A nanobody against a MIP18 family-like protein

A surface that mixes hydrocarbon with acids, amides and hydroxyl groups poses a problem for any partner. Covering its nonpolar groups is favorable, but covering its polar groups costs them their hydrogen bonds to water. The target, a MIP18 family-like domain-containing protein from the Bacteroidota/Chlorobiota group, presented such a surface, formed mainly by helices and an adjoining loop.

Target sequence: MAKIDQLNETEQDILEIIKTVPDPEVSVNIVDLGLIYEVDHNEEDKQIHVIMTLSARGCPVGDTILQHVQTVVSNMYPGFHVDVDLVWEPQWTPELITEDGRAQLDGGF

Starting binder, a nanobody of 121 residues: EVQLVESGGRLVRTGGSLRLSCAASGFTFNLVIMGWFRQAPGKEREVVAAILVDSGPTWHADFVKGRFTISRDNAKNTVYLQMNSLKPEDTAVYYCAAEDLGRYPDGYDYWGQGTQVTVSS

A model of the two together, with the target as the first chain:
């Protein structure tokens, strides 16, 4: 499992793909909101594993976000099994929001 | 209201090269992934290559690696498939497809009508 700051080139490409998924309530992509914890690519087993969180339990759009992540990654990596796992540890905090995410939230872009 | 129009398919000899184009028009600002598919007579449609529209990551099927390259121009509305070292088994109708962020995420949302590629021995 590769943490977000230790991704190889393929896993970085996968993160760019995930960046196309917005949180529909704030219209900022979920990578810039700090919701993606780990991306792992295993070519030998044809597996991609994404570990992510949400800002709160009971998020009404959470299932939609997870499904969206699975779909965009699957569309770019046909033939791979894509698992998107929701975790609550470590607990998400606003400090995980990237500089770009904060600029979008503050500037109303 | 996205329309995809493929062009460039024609008859070529084995070993030849061909470049397919797919022009997207309409409300394209939500397109996130574009891909090329092909279908030979009597076979199921198969994915050939895919590209992330805005940032450029690409994927190619193993049966075309080293021979075909998906790309896009900087305007984001046209993708290409450069096809080199063509073989008779590449004979198929080639389709362009696109995934729209604004629709339910269950696959590619838009499809072109296809362009015929025929590779003679």
């Amino acid at each position: 499992m590769a943490k977000i700051d230790q991704l190889n080139e393929t896993e970085q490409d996968i993160l760019e793909i995930i960046k196309t998924v917005p949180d529909p309530e704030v219209s900022v992509n979920i990578v810039d909101l700090g919701l993606i914890y780990e991306v792992d690519h295993n070519e030998e087993d044809k597996q991609i594993h994404v570990i992510m969180t949400l800002s709160a339990r009971g998020c009404p759009v959470g299932d939609t976000i997870l499904q969206h992540v699975q779909t965009v990654v699957s569309n770019m990596y046909p033939g791979f099994h894509v698992d998107v796992d929701l975790v609550w540890e470590p607990q998400w905090t606003p400090e995980l929001i990237t500089e770009d995410g904060r600029a979008q939230l503050d500037g109303g872009f | 209201e996205v329309q995809l129009v493929e062009s460039g398919g024609r008859l070529v000899r084995t070993g030849g090269s061909l470049r397919l184009s797919c022009a997207a028009s309409g409300f394209t600002f939500n397109l996130v992934i574009m891909g090329w598919f092909r279908q030979a007579p009597g076979k199921e449609r198969e994915v050939v290559a895919a590209i992330l529209v805005d940032s450029g990551p690409t994927w190619h099927a193993d049966f075309v690696k080293g021979r075909f390259t998906i790309s896009r121009d900087n305007a984001k509305n046209t993708v290409y498939l450069q096809m080199n070292s063509l073989k008779p088994e590449d004979t198929a109708v080639y389709y362009c497809a696109a995934e729209d962020l604004g629709r339910y995420p269950d696959g590619y949302d838009y499809w072109g009508q296809g362009t015929q590629v025929t590779v003679s021995s």

No binding was measured; every structure and outcome here was predicted. Residues are numbered sequentially along each chain, without an antibody numbering scheme. Each step made one or two swaps in the binder's recognition loops (CDR1 to CDR3) and was compared with the baseline, the best design up to that point.

1. The L52M variant was predicted to engage the target less strongly than the starting baseline did, and was set aside. In CDR2, L52 had rested against target E16, I17 and T20. The variant could not be placed reliably, so any advantage of branched leucine over flexible methionine could not be traced to particular contacts.

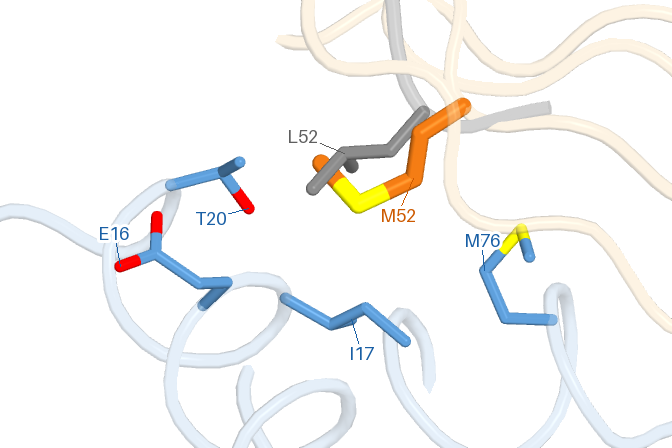
The L52M swap beside target E16, I17, T20 and M76, with the old side chain gray, the new one orange and target residues blue. Only one of the repeated predictions is pictured each time, with dashes for its possible hydrogen bonds; only those that persist from model to model count as bonds in the text.

2. Modelling suggested that E99F, in CDR3, greatly enhanced recognition of the target. Glutamate had formed a hydrogen bond to target N75, whereas phenylalanine lay against target T71 and V72. Binder I33 also gained contact with target N75, and binder P57 with target I17. A ring covering methyl groups probably repaid burial better than a charged group did. This variant became the baseline.

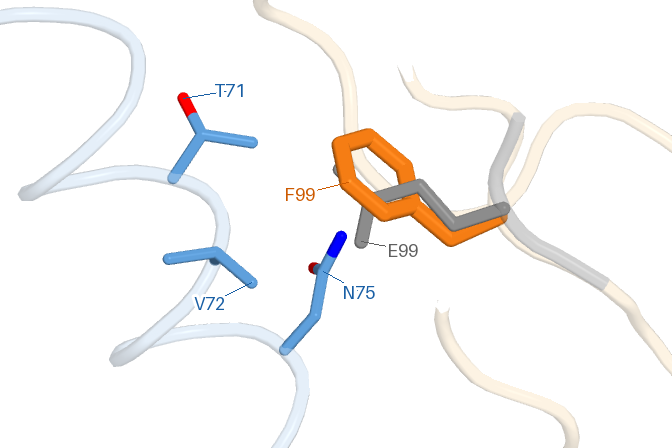
The E99F swap with target T71, V72 and N75.

3. Introduced into the baseline, L52M and W59I together produced a large predicted loss in binding. Within CDR2, M52 kept target I17 and T20 but exchanged E16 for M76, while I59 kept target M76 and Y77 but lacked tryptophan's reach to P78. This step alone could not divide the loss between them, and neither was kept.

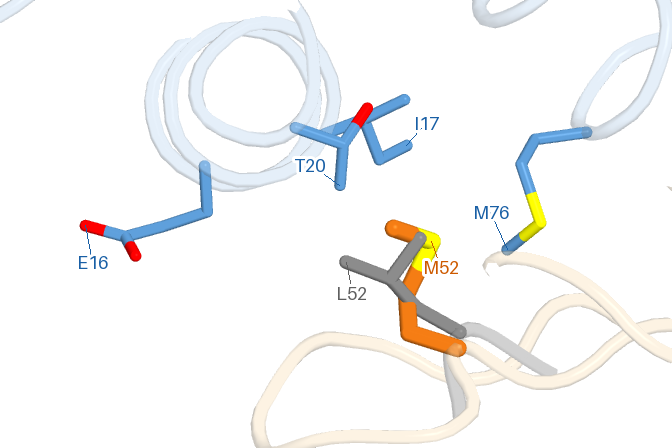
The L52M swap with target E16, I17, T20 and M76.

4. The binder bearing P57W and G107N was predicted to engage the target far less tightly than the baseline. P57 in CDR2 had sat against target D13, E16 and I17, and G107 in CDR3 had grazed target N75. No dependable complex emerged. Crowding by tryptophan and the loss of glycine's backbone freedom were both possible causes.

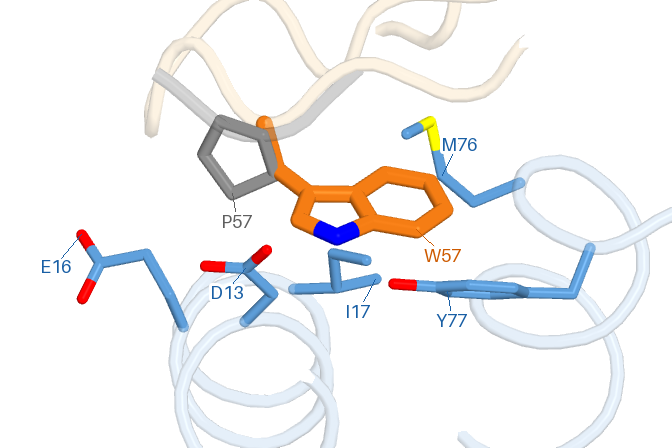
The P57W swap, with the variant laid onto the earlier design's pose, near target D13, E16, I17, M76 and Y77.

5. In the variant with F99R and L101V, both in CDR3, the computed association was weaker than in the baseline. R99 lay against target N75 in place of T71 and V72, and binder I33 lost target V72 and N75. V101 settled onto target T20 and made a backbone hydrogen bond to target H68, but these gains apparently did not offset the losses.

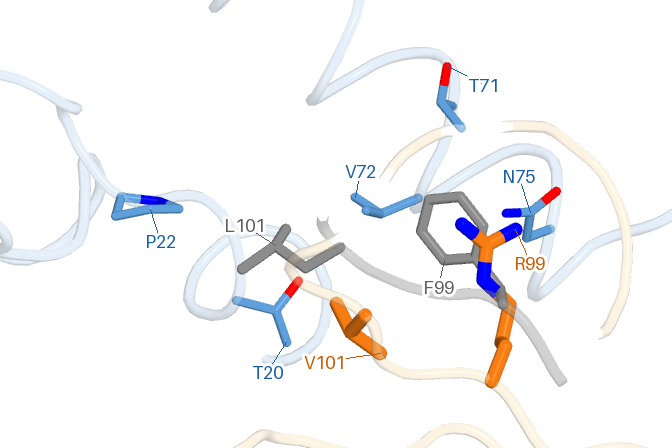
The L101V and F99R swaps with target T20, P22, T71, V72 and N75.

6. With W59I alone in place, predicted binding was weaker than for the baseline. Isoleucine again covered target M76 and Y77 but missed P78, and binder P57 lost target I17. The broad indole ring seemed better able to span this patch. The loss was smaller than in step 3, implying that L52M had added to the damage there.

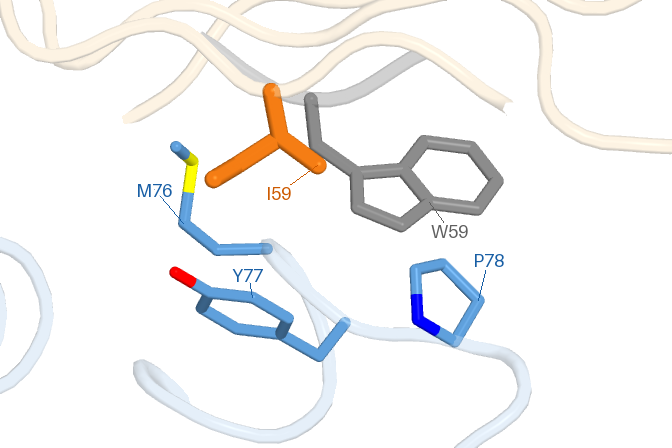
The W59I swap with target M76, Y77 and P78.

7. The variant carrying S55H and F99N was predicted to engage the target far less strongly than the baseline did. In CDR2, H55 only brushed target E16, against which serine had rested. N99 gave up target T71 and V72 for a marginal contact with N75. As in step 5, removing the ring accompanied a loss, although a second swap again obscured its share.

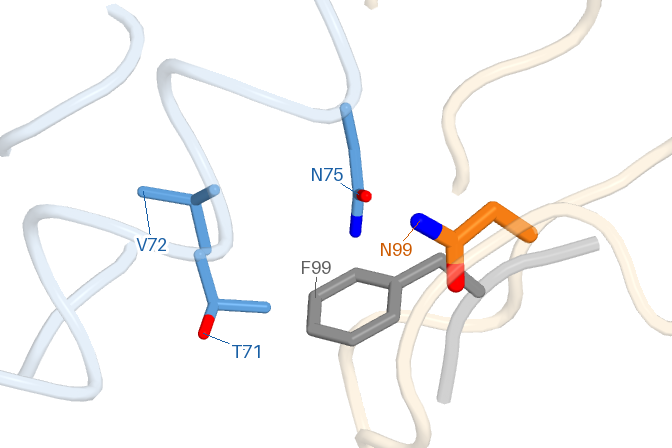
The F99N swap with target T71, V72 and N75.

8. Modelling suggested that I33V, in CDR1, severely hindered recognition. Isoleucine had contacted target V72, N75 and M76, and the variant yielded no trustworthy arrangement on the target. Since valine is only one carbon smaller, the position probably depended on a close fit.

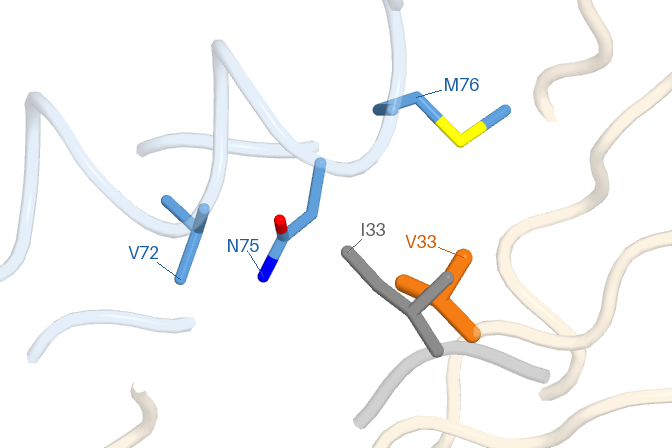
The I33V swap with target V72, N75 and M76.

9. Introduced together, P57I and D109T produced a predicted gain in binding over the baseline. I57 met the same target residues as proline, D13, E16 and I17, and position 109 in CDR3 had no lasting contact before or after. Binder L101 replaced binder V32 against target T20, while binder I33 lost target V72 and N75. The contacts did not explain the gain or assign it to either swap. Both were carried into the new baseline.

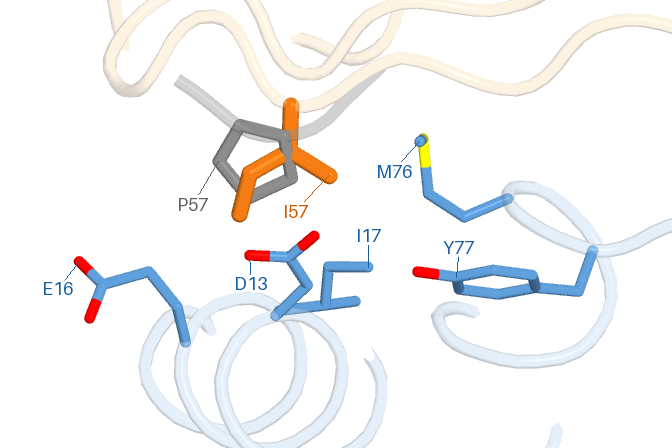
The P57I swap with target D13, E16, I17, M76 and Y77.

10. The binder bearing L31N was predicted to engage the target about as tightly as the baseline. This CDR1 leucine had made no persistent contact, and asparagine merely skimmed target T20, as suited a position at the rim. Binder L101 gained target V72 without evident benefit, and the swap was not kept.

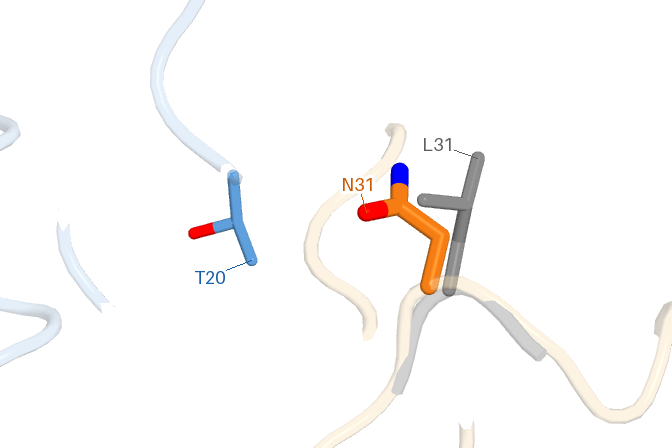
The L31N swap with target T20.

11. In the W59M variant, the modelled association was weaker than in the baseline. Like isoleucine, methionine retained target M76 and Y77 but not P78. Binder Y104 gained target H68, but binder I57 lost target I17 and binder P105 lost target H68 and T71. Nonpolar character alone appeared insufficient at position 59.

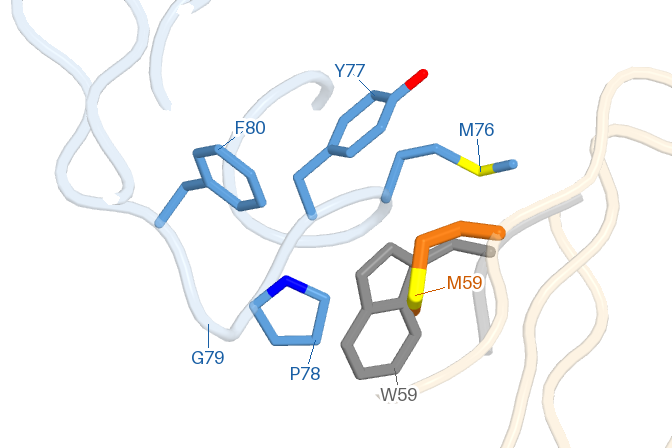
The W59M swap with target M76, Y77, P78, G79 and F80.

12. With Y104L in place, predicted binding was stronger than for the baseline. This CDR3 tyrosine had held no stable contact, whereas leucine nestled against target H68 and T71. Binder P105 gained target Q67, though binder F99 lost target V72. The smaller, branched side chain probably fitted the helix surface more readily. Y104L joined the baseline.

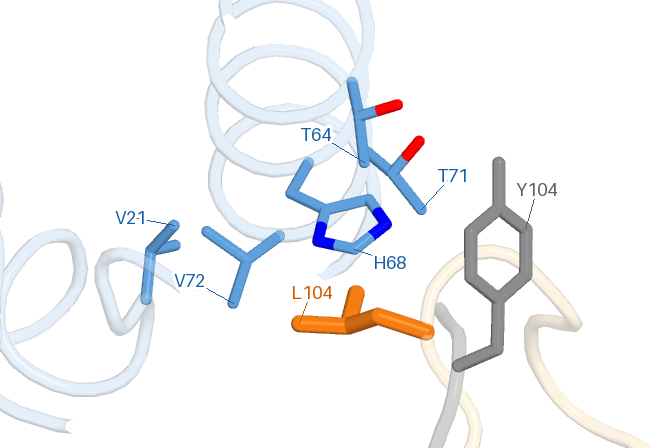
The Y104L swap with target V21, T64, H68, T71 and V72.

13. Introduced into this baseline, L101V and P105A produced a predicted loss in binding. V101 kept target T20 and added V72 and a backbone hydrogen bond to H68. In contrast, A105 scarcely reached target T71, where proline had covered Q67, H68 and T71, and binder L104 also lost target T71. Removal of the rigid proline ring was a plausible cause, but was not tested alone.

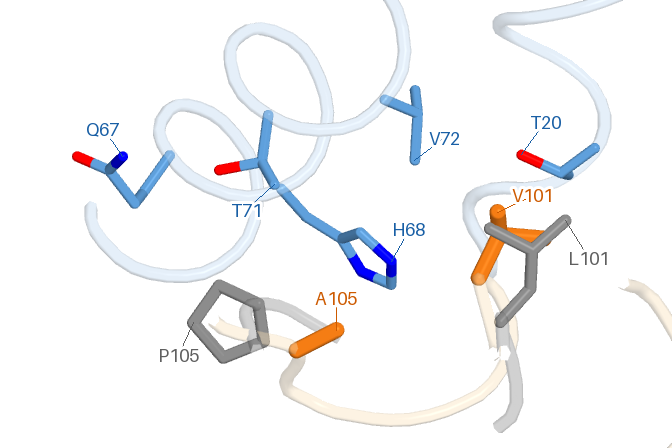
The L101V and P105A swaps with target T20, Q67, H68, T71 and V72.

14. The L31N variant of the newer baseline was predicted to engage the target about as strongly as its parent. Once more, a leucine without lasting contact gave way to an asparagine that just grazed target T20. The baseline stayed unchanged.

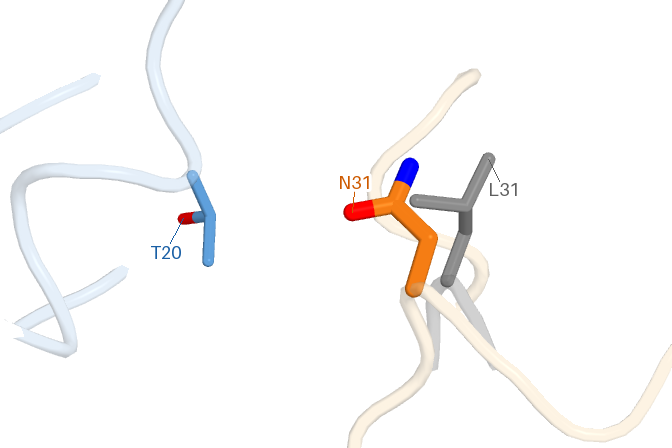
The L31N swap beside target T20.

15. Modelling suggested that T58V and Y108H together greatly hindered recognition. Position 58 in CDR2 only brushed target M76 with either side chain. In CDR3, Y108 had leaned on target N75, but histidine held no steady contact, and binder P105 lost target T71. The contacts pointed toward position 108 without excluding a cost from T58V.

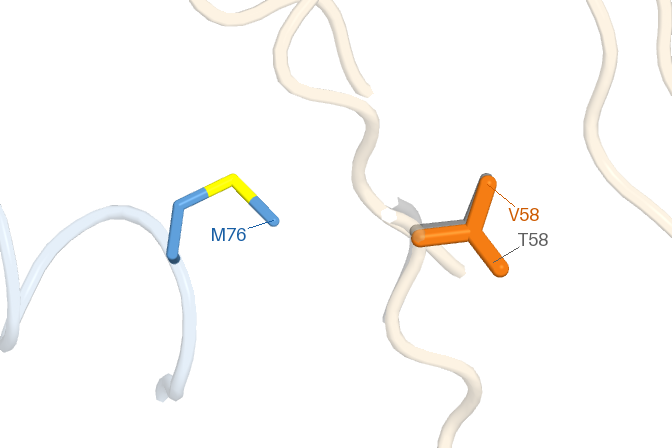
The T58V swap with target M76.

16. The binder bearing Y108N alone was predicted to engage the target far less tightly than the baseline. Asparagine also failed to hold target N75, and binder P105 slipped from target H68 and T71, although binder I33 gained target N75. The large tyrosine ring may have both covered the helix and supported the rest of CDR3.

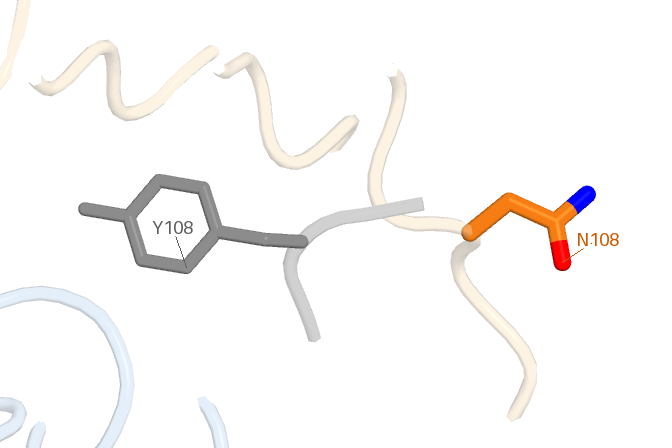
The Y108N swap, with the old binder laid onto the new pose and no target residue close enough to be drawn.

17. In the I33D variant, the computed association was far weaker than in the baseline. Isoleucine had lain against target M76, and the variant could not be positioned with confidence. A carboxylate would be expected to suit that nonpolar neighbor poorly, although step 8 suggested that shape mattered as well.

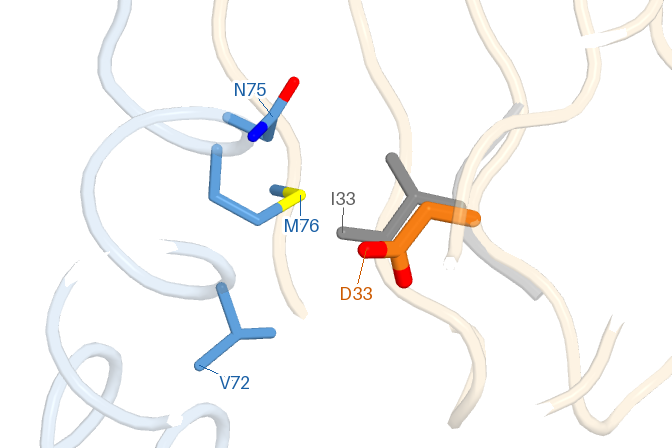
The I33D swap, with the variant laid onto the earlier design's pose, near target V72, N75 and M76.

18. With I33V and P105S in place, predicted binding was far weaker than for the baseline. V33 still met target M76, but S105 lost target Q67 and H68 and only skimmed T71, which binder L104 also released. I33V had been costly alone in an earlier baseline, so the loss could not be assigned simply to serine.

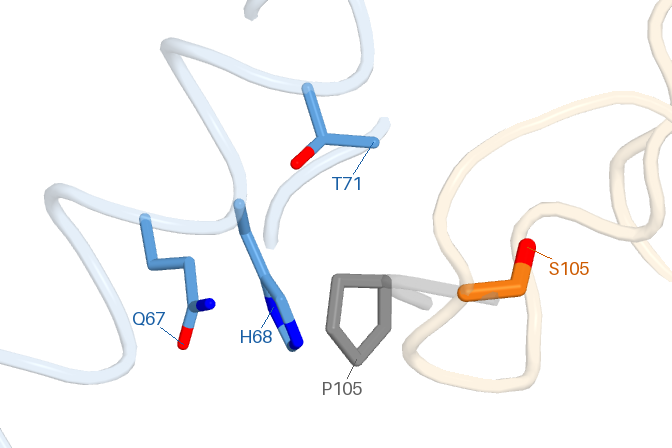
The P105S swap with target Q67, H68 and T71.

19. The S55I variant was predicted to engage the target less strongly than the baseline did. Both side chains made only glancing contact with target E16. Farther away, binder F99 regained target V72 and binder Y108 formed a hydrogen bond to the backbone of target N75, but binder L104 lost target H68 and T71 and binder P105 lost target Q67. Local contacts did not explain the loss, which may have been indirect.

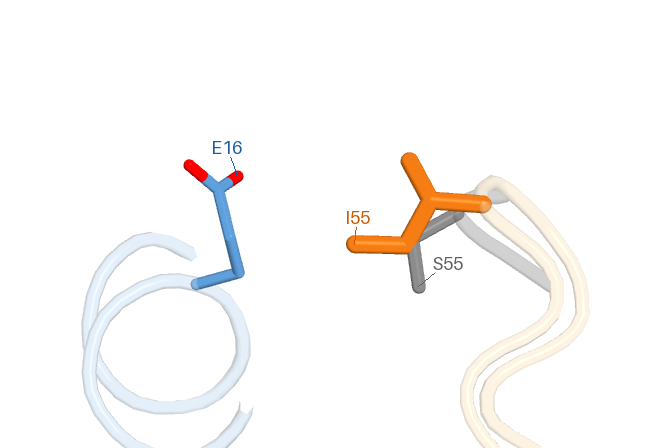
The S55I swap with target E16.

The best design overall was that of step 12, carrying P57I, E99F, Y104L and D109T. It was predicted to bind far better than the starting nanobody, and its interface was modelled with confidence.

Final sequence: EVQLVESGGRLVRTGGSLRLSCAASGFTFNLVIMGWFRQAPGKEREVVAAILVDSGITWHADFVKGRFTISRDNAKNTVYLQMNSLKPEDTAVYYCAAFDLGRLPDGYTYWGQGTQVTVSS

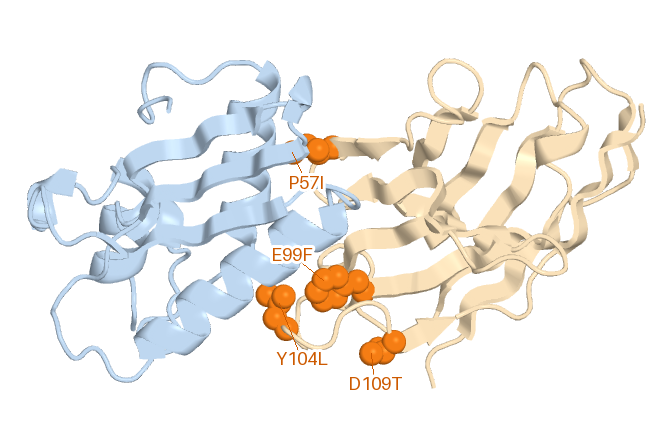
The whole final complex, with the target pale blue, the binder pale orange and the side chains that differ from the start as orange spheres.

The predictions favored closely fitted nonpolar and aromatic side chains, even against polar parts of the site. Along the target helix from Q67 to N75, they favored a binder with phenylalanine at 99, leucine at 104 and tyrosine at 108, and, on the evidence of paired swaps, proline at 105. Around target M76, they favored isoleucine at 33 and a tryptophan at 59 broad enough to reach target P78. The target helix from D13 to T20 was covered by binder L52, I57 and L101, although I57 was tested only together with T109. In the binder's framework, V47 lay against target P78, and D62 formed a salt bridge with target K46 near the like-charged target E43; neither position was varied.

Binder position 31 tolerated a polar replacement. Elsewhere, the predictions argued against methionine at 52, isoleucine at 55, a shorter or charged residue at 33, smaller side chains at 59 or 108, and a polar or charged group in place of the ring at 99.